User: A tryptophan sits among arginines in one helix of my target, a MerR-like DNA binding protein from Burkholderiales. What makes an antibody Fv better against this surface?

The target sequence: MTTQHNTVNQDTPDRVLYRNDLSEELRVGSECIRRWMRAGKLPPPDVYVSRKTIGWRLSTLRAAGINLV

The starting Fv: VH: EVQLVQSGGGLVKPGGSLRLSCAASGITLSEYPVSWVRQAPGKGLEWVSVINDEGSTYYADSVKGRFTISRDNSKNTLYLQMNSLRAEDTAVYYCARGSDDEIFPWALAYWGQGTLVTVSS VL: DIQMTQSPSSLSASVGDRVTITCRASQSILRYLNWYQQKPGKAPKLLIYAADDLQSGVPSRFSGSGSETEFTLTISSLHPDDFATYYCQQVYGYFPLTFGQGTKVEIK

Predicted structure:
């Protein structure tokens, strides 16, 4: 009998996507994310752990029309 | 050496037009937000307009429909076409480019020397 | 539009004084606030961005703090070179990217 692995629930309502996460989920390079930030096409990051670790809450991205699951 | 060199100011009658220029050297304008900010005599700073790296333009309500921001990437130069000028447009006009910072590009790190526009009869 | 209100409008201070300038936003702007210094006849100079990050080449006596709606620029010990007008600017609400009305720091 194969041990069944429960699927980890990844639907946290307001998960955080850092720049790398957003790059991976939208399938674009990191340079594209930077250009979108400079263009105002992304909302300002609303999660700031440190200067090198910034990101967005999922709700913020969705409110800006960037629909991720 | 980074420089933003402005030109095109002067005295103009109400209803007239001027075009301001801002030529950059030592930095590139084409991949960054570039703004116009003005300051009436004895007053504070007022954001006027921005053009982003993709060419989208945004304006303060006080100038919308009268002013046009543009950029010539081949000349590394920003322009502000000002039409239907009014006395309240009298100000020093500054061009400014956003920071090289990857995270906070809307900090205005580079400024021109300013050019005076006087609108009076 | 997001309004930025600075306090005080002006102040008089002596060399060596600690100076505090406050900027209040009409809604949360998180940490997306810049501070500029301007001397008469000169272009503004960026001092601080992201509420508390010091721009390269700016003396360490300048510091920023705050988040959301209330922000502070502090000069820990005033130098003769610091007599100027200071402006905050929000860069959260695209657009307009509004400035505060300014705070003039004068020699006493």
């Amino acid at each position: 009998m194969t041990t069944q692995h429960n699927t980890v629930n990844q639907d946290t309502p307001d998960r955080v996507l850092y720049r790398n996460d957003l790059s991976e989920e939208l399938r674009v390079g990191s340079e594209c994310i930077r250009r979108w930030m400079r263009a105002g096409k992304l909302p300002p990051p609303d999660v700031y752990v440190s200067r090198k670790t910034i990101g967005w809450r999922l709700s913020t991205l969705r409110a800006a029309g960037i629909n991720l699951v | 050496e980074v420089q933003l060199v402005q030109s095109g100011g002067g005295l103009v009658k109400p209803g007239g037009s001027l075009r301001l220029s801002c030529a950059a050297s030592g930095i590139t304008l084409s991949e960054y937000p570039v703004s116009w900010v003005r300051q009436a005599p004895g007053k504070g700073l007022e954001w006027v307009s921005v053009i982003n790296d993709e060419g989208s333009t945004y304006y303060a309500d006080s100038v919308k429909g009268r002013f046009t921001i543009s950029r010539d990437n081949s000349k590394n130069t920003l322009y502000l076409q000002m039409n239907s000028l009014r006395a309240e447009d009298t100000a020093v006009y500054y061009c400014a480019r956003g920071s090289d910072d990857e995270i906070f590009p809307w900090a205005l790190a580079y400024w021109g020397q300013g050019t005076l526009v006087t609108v009076s009869s | 539009d997001i309004q930025m209100t600075q306090s005080p409008s002006s102040l008089s201070a002596s060399v060596g004084d600690r100076v505090t300038i406050t900027c209040r936003a009409s809604q949360s702007i998180l940490r997306y606030l810049n501070w500029y210094q301007q001397k008469p006849g000169k272009a503004p100079k960026l001092l601080i961005y992201a509420a508390d990050d010091l721009q390269s080449g700016v003396p360490s006596r300048f510091s920023g703090s705050g988040s959301e709606t209330e922000f502070t620029l502090t000069i820990s010990s005033l130098h003769p070179d610091d007599f100027a007008t200071y402006y905050c600017q929000q860069v959260y609400g695209y657009f307009p990217l509004t400035f505060g009305q300014g705070t003039k720091v004068e020699i006493k």

Reply: Every structure and outcome here is a computed view of the interface, not a lab result. HC and LC mark the binder's heavy and light chains, each numbered sequentially. Each round is compared with the parent, the best design so far. The starting Fv has no reliably predicted placement on the target.

User: Is HC Phe104Leu with LC Tyr32Asp bad news for binding?

Reply: Yes, it is predicted to be bad news. Two aromatic rings go, from CDR-H3 and CDR-L1. Neither design docks convincingly, so contacts cannot explain the decline, and neither substitution can be blamed alone.

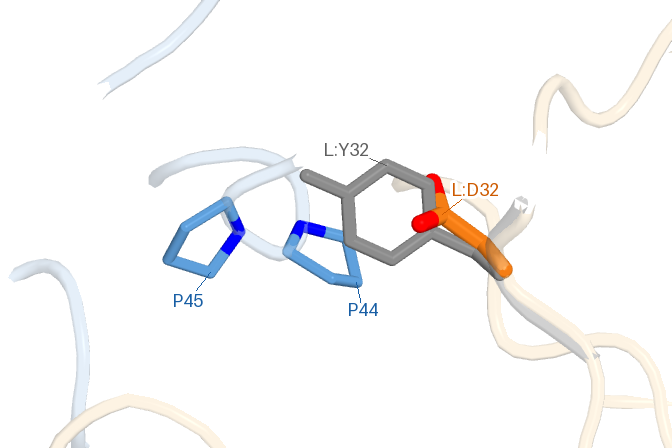
LC Tyr32Asp near target Pro44 and Pro45, with the old side chain gray, the new one orange and target residues blue. Dashes in these pictures mark polar contacts in a single prediction; the discussion ignores those that don't recur across predictions.

User: With HC Asp101Trp, is binding tightened or loosened?

Reply: Loosened, by the look of the prediction. A small acid in CDR-H3 becomes a bulky aromatic. The placement is uncertain before and after, so the cause stays open.

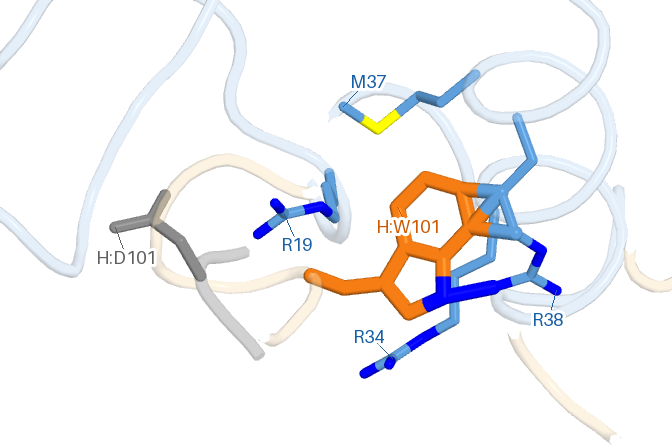
HC Asp101Trp with target Arg19, Arg34, Met37 and Arg38.

User: Characterise the binding outcome of LC Asp53Thr.

Reply: Improved predicted binding, and this becomes the parent. The Fv now takes a definite pose, although the CDR-L2 threonine makes no consistent target contact. Removing a charge may help, but no direct interaction explains the gain.

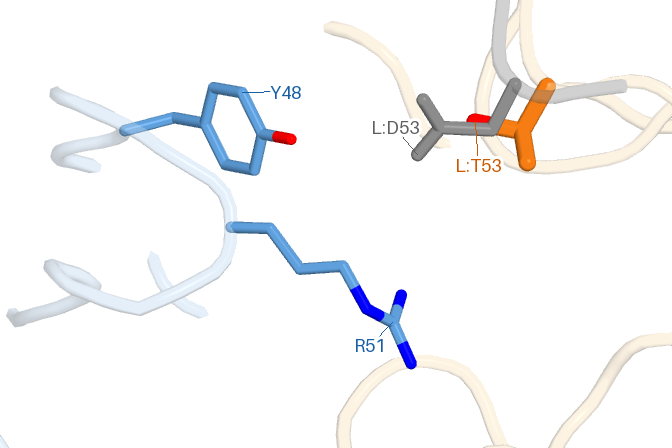
LC Asp53Thr with target Tyr48 and Arg51.

User: Is HC Asn52Phe bad news?

Reply: Yes, binding is expected to weaken. In the parent, this CDR-H2 asparagine rests against target Ala39 and hydrogen-bonds to its backbone. A phenyl ring is larger and cannot make that bond, which may be why the pose becomes uncertain.

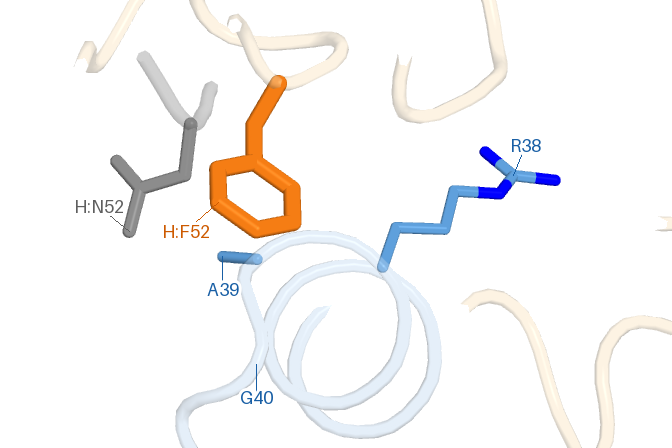
HC Asn52Phe with target Arg38, Ala39 and Gly40.

User: Do HC Asn52Asp and HC Trp106Met together tighten or loosen binding?

Reply: They loosen it, as modelled, and no dependable pose remains. The asparagine's bond to target Ala39 is at stake again, while the CDR-H3 tryptophan bonds to the backbone of target Met37 and lies against Arg38. Both substitutions remove a side-chain hydrogen-bond donor, so either could be responsible.

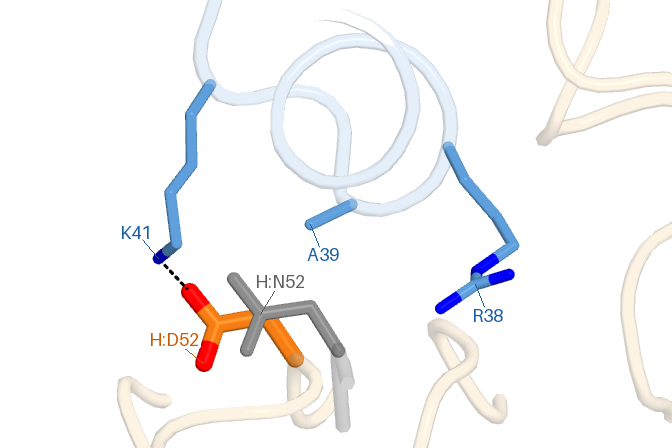
HC Asn52Asp with target Arg38, Ala39 and Lys41.

User: Characterise the outcome of HC Ile103Tyr with LC Tyr94Arg.

Reply: Greatly improved predicted binding, and both are carried forward. In CDR-H3, the isoleucine touches target Arg51 and Ile54, whereas the tyrosine meets Arg19, Lys52 and Ile54, plausibly because a broad ring suits long basic side chains. In CDR-L3, the old tyrosine lies against target Gly40 and Pro44. The arginine instead reaches Ala63 and hydrogen-bonds to both the backbone and side chain of Ser59.

The pose also shifts. HC Pro33 settles onto target Ala39 and Gly40, HC Asn52 moves its bond from Ala39 to Gly40, and the backbone of HC Glu31 loses a bond to target Arg38. The credit cannot be divided between the substitutions.

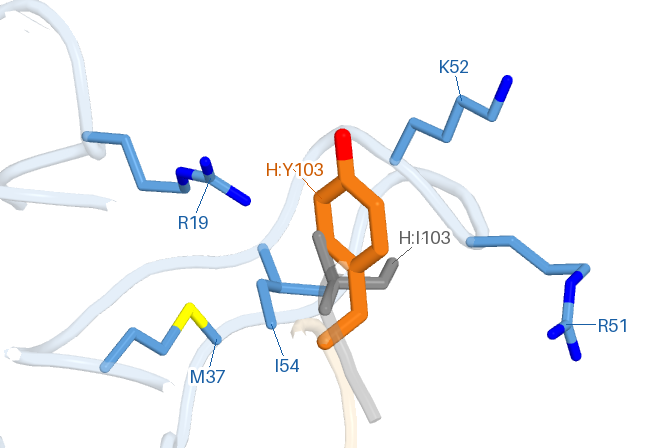
HC Ile103Tyr with target Arg19, Arg51, Lys52 and Ile54.

User: Is HC Asp53Pro bad news for binding?

Reply: Yes, very bad news in the prediction. This CDR-H2 aspartate shares a main-chain hydrogen bond with target Ala39, and the variant has no trustworthy placement. Proline lacks an amide hydrogen and restricts the backbone, so it may disturb the loop's fit.

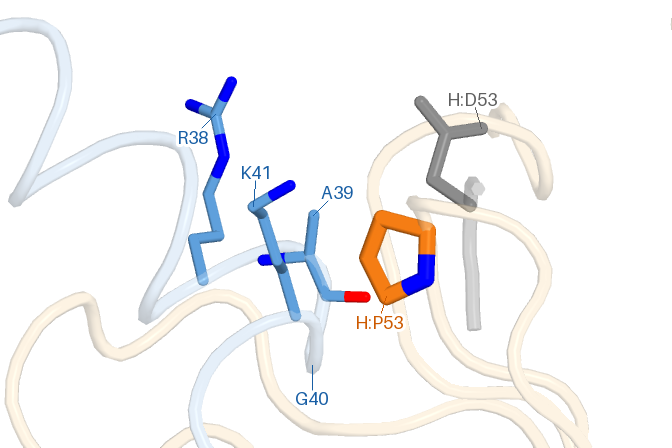
HC Asp53Pro superposed on the parent's pose, with target Arg38 to Lys41.

User: With LC Tyr32Asn, is binding tightened or loosened?

Reply: Much loosened, according to the model. The tyrosine lies along target Pro45, Asp46, Val47 and Tyr48 and bonds to the Val47 backbone. Asparagine offers only a bond to the Pro45 backbone. CDR-H3 gains contacts with target Arg34 and Arg38, but HC Glu102 loses its salt bridge to Arg19, and LC Leu30 leaves Tyr48. A small amide apparently cannot replace the ring's broad coverage.

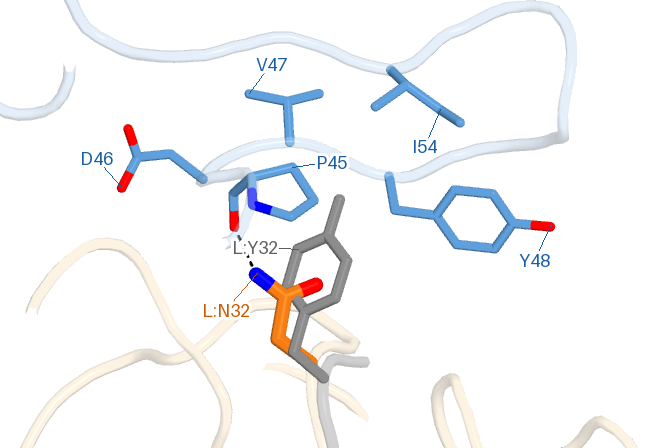
LC Tyr32Asn with target Pro45 to Tyr48 and Ile54.

User: Characterise HC Asn52Pro combined with LC Arg31Thr.

Reply: Severely impaired predicted binding, with no settled pose. The asparagine touches target Gly40 and bonds to its backbone, while the CDR-L1 arginine leans on target Tyr48. Proline removes the side-chain amide and threonine has less reach, but their effects cannot be separated.

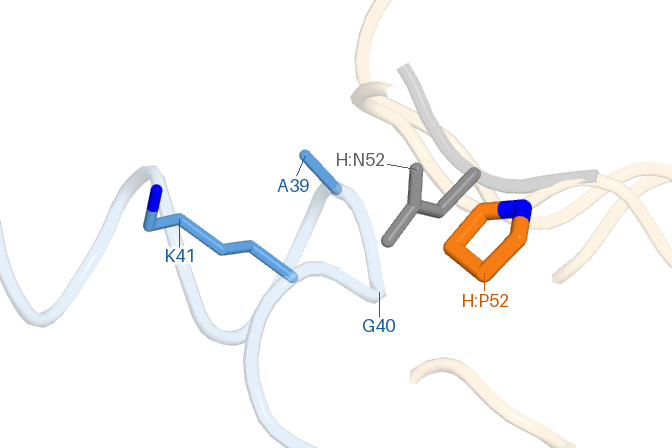
HC Asn52Pro superposed on the parent's pose, with target Ala39, Gly40 and Lys41.

User: Is LC Arg94Lys bad news?

Reply: Yes, computed binding is far worse, and the docking becomes unreliable. Lysine keeps the positive charge, so charge alone seems insufficient. Arginine's flat, branched guanidinium is probably better suited to bonding with both parts of target Ser59 while the side chain rests on Ala63.

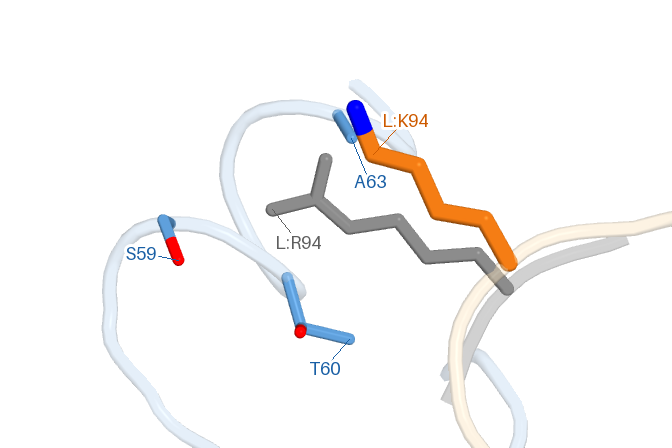
LC Arg94Lys superposed on the parent's pose, with target Ser59, Thr60 and Ala63.

User: Does HC Tyr32Val tighten or loosen binding?

Reply: It loosens it, going by the prediction. The CDR-H1 tyrosine presses against target Arg38, whereas valine only grazes Arg38 and Ala39. Some contacts form elsewhere, but HC Glu102 loses its salt bridge to target Arg19 and HC Tyr103 leaves Ile54. The ring likely gives Arg38 a surface that valine is too short to supply.

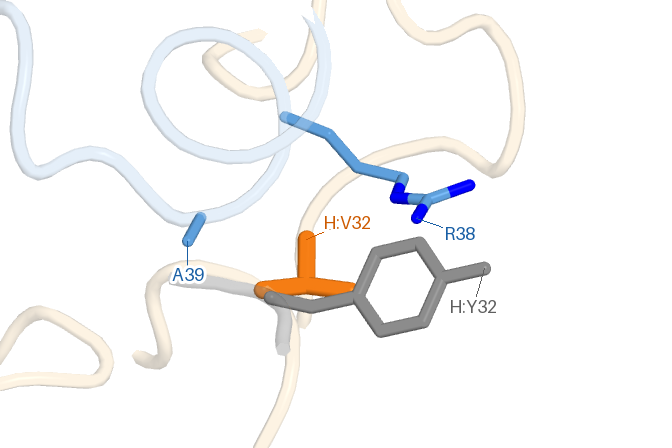
HC Tyr32Val with target Arg38 and Ala39.

User: Characterise the binding outcome of HC Asp53Thr.

Reply: Strongly impaired binding in the model. The local contacts do not explain it, since threonine keeps the main-chain bond to target Ala39 and even adds packing there. The losses are distant: LC Gly93 gives up its backbone bond to target Pro44, and LC Leu97 no longer touches that proline. This HC position may influence how the whole Fv sits.

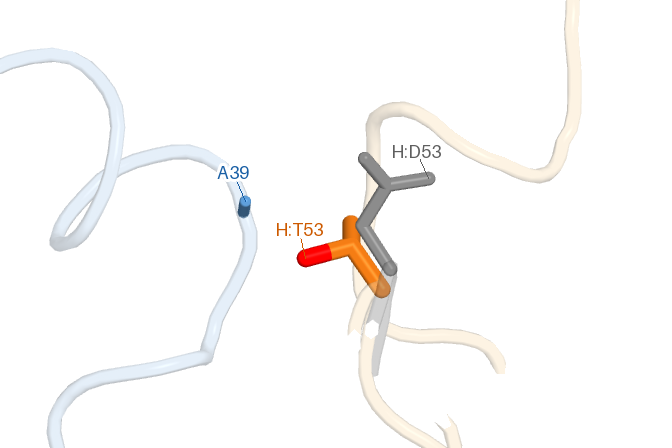
HC Asp53Thr with target Ala39.

User: Is HC Pro33Phe bad news for binding?

Reply: Yes, a large loss is predicted. The compact CDR-H1 proline fits against target Ala39 and Gly40, whose small size allows a close approach. Phenylalanine probably has no room there, and the variant finds no convincing pose.

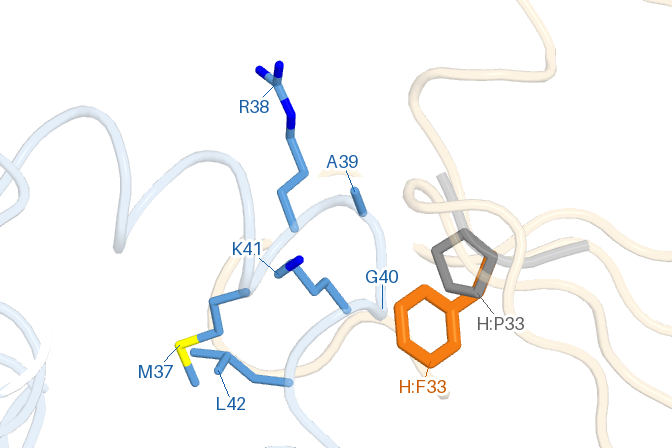
HC Pro33Phe superposed on the parent's pose, with target Met37 to Leu42.

User: With LC Tyr49Ser, is binding tightened or loosened?

Reply: Loosened a great deal, as computed. This framework tyrosine only brushes target Arg51, serine makes no lasting contact, and HC Pro105 gains a contact with target Met37. Those changes hardly explain so large a drop. The ring might support neighbouring binder loops.

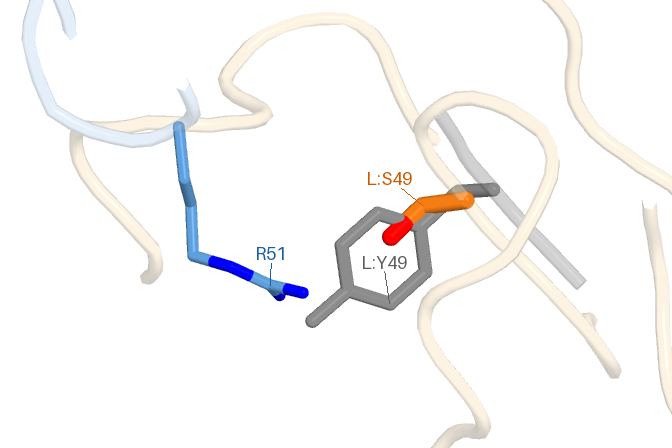
LC Tyr49Ser with target Arg51.

User: Characterise the outcome of HC Trp106Gly.

Reply: Heavily impaired predicted binding. In the parent, the tryptophan covers target Gly40, Pro43 and Pro44, and proline rings are good partners for an aromatic face. Glycine removes that face and makes the loop more flexible, either of which could explain why no clear pose survives.

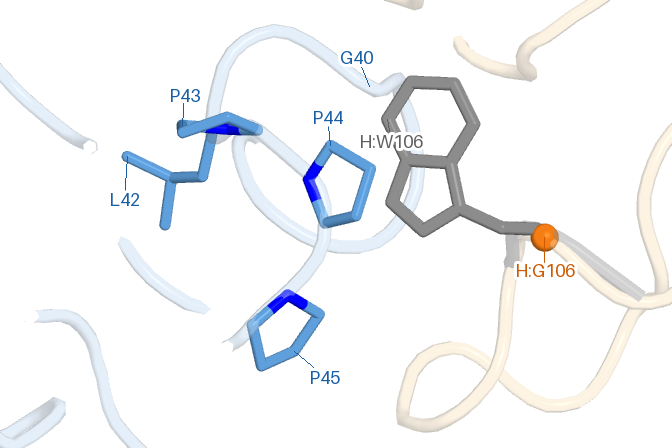
HC Trp106Gly superposed on the parent's pose, with target Gly40, Pro43 and Pro44.

User: Is HC Asp101Arg bad news?

Reply: Yes, expected binding falls sharply. The aspartate forms a salt bridge with target Arg51. Reversing its charge presumably turns attraction into repulsion, and the Fv can no longer be placed with confidence.

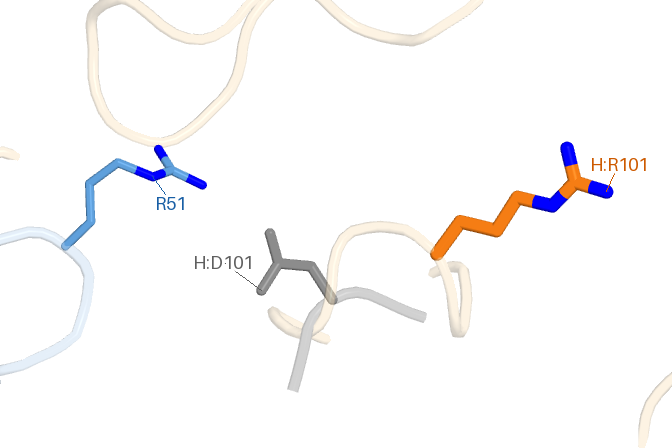
HC Asp101Arg superposed on the parent's pose, with target Arg51.

User: With HC Asp53Pro and LC Arg31Ile together, is binding tightened or loosened?

Reply: Greatly loosened in the prediction, and the Fv sits differently. In the parent, HC Asp53 bonds to target Ala39 and LC Arg31 rests on Tyr48. Now the HC proline meets Tyr48, while the LC isoleucine skims target Met37 and Arg38. The proline is damaging alone, so the isoleucine's share is unknown.

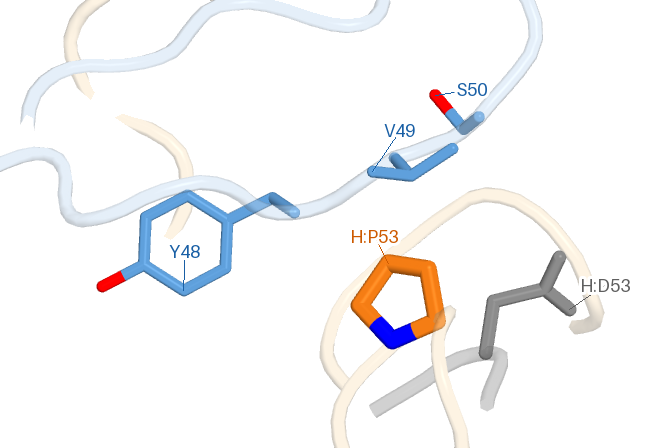
HC Asp53Pro with target Tyr48, Val49 and Ser50, the parent superposed on the variant's pose.

User: Which design comes out best, and what does this target want from a binder?

Reply: The best carries LC Asp53Thr, HC Ile103Tyr and LC Tyr94Arg. Its predicted binding is far better than that of the starting Fv, though confidence in its interface is only moderate.

Its sequence: VH: EVQLVQSGGGLVKPGGSLRLSCAASGITLSEYPVSWVRQAPGKGLEWVSVINDEGSTYYADSVKGRFTISRDNSKNTLYLQMNSLRAEDTAVYYCARGSDDEYFPWALAYWGQGTLVTVSS VL: DIQMTQSPSSLSASVGDRVTITCRASQSILRYLNWYQQKPGKAPKLLIYAADTLQSGVPSRFSGSGSETEFTLTISSLHPDDFATYYCQQVYGRFPLTFGQGTKVEIK

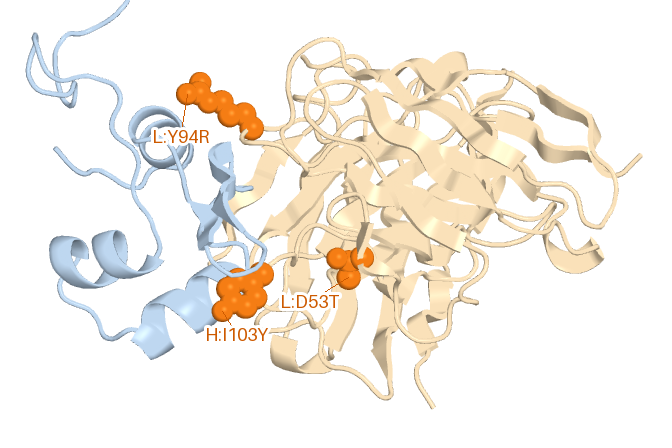
The whole complex, with the target pale blue, the binder pale orange and the side chains that differ from the start as orange spheres.

The predictions favor acids facing the target's basic residues. HC Asp101 pairs with target Arg51, HC Glu102 with Arg19 and Arg34, HC Glu31 with Arg38, and HC Glu54 with Lys41, although only the first is probed by substitution.

They favor broad aromatics for packing: HC Trp106 over target Pro43 and Pro44, LC Tyr32 along Pro45 to Tyr48, and HC Tyr32 against Arg38. HC Tyr103 fits the pattern at target Arg19, Lys52 and Ile54, but its contribution is never isolated.

They also favor a close, hydrogen-bonded fit to exposed backbone. Compact HC Pro33, Asn52 and Asp53 sit against target Ala39 and Gly40, LC Gly93 meets Pro44 and Pro45, and LC Arg94 engages Ser59. The small, neutral LC Thr53 hydrogen-bonds to target Arg51 in this design.

The changes to avoid, by these predictions, are shrinking the aromatics, including framework LC Tyr49, placing bulk at HC 33 or 52, putting proline or threonine at HC 53, reversing the charge at HC 101, and treating lysine as a stand-in for arginine at LC 94.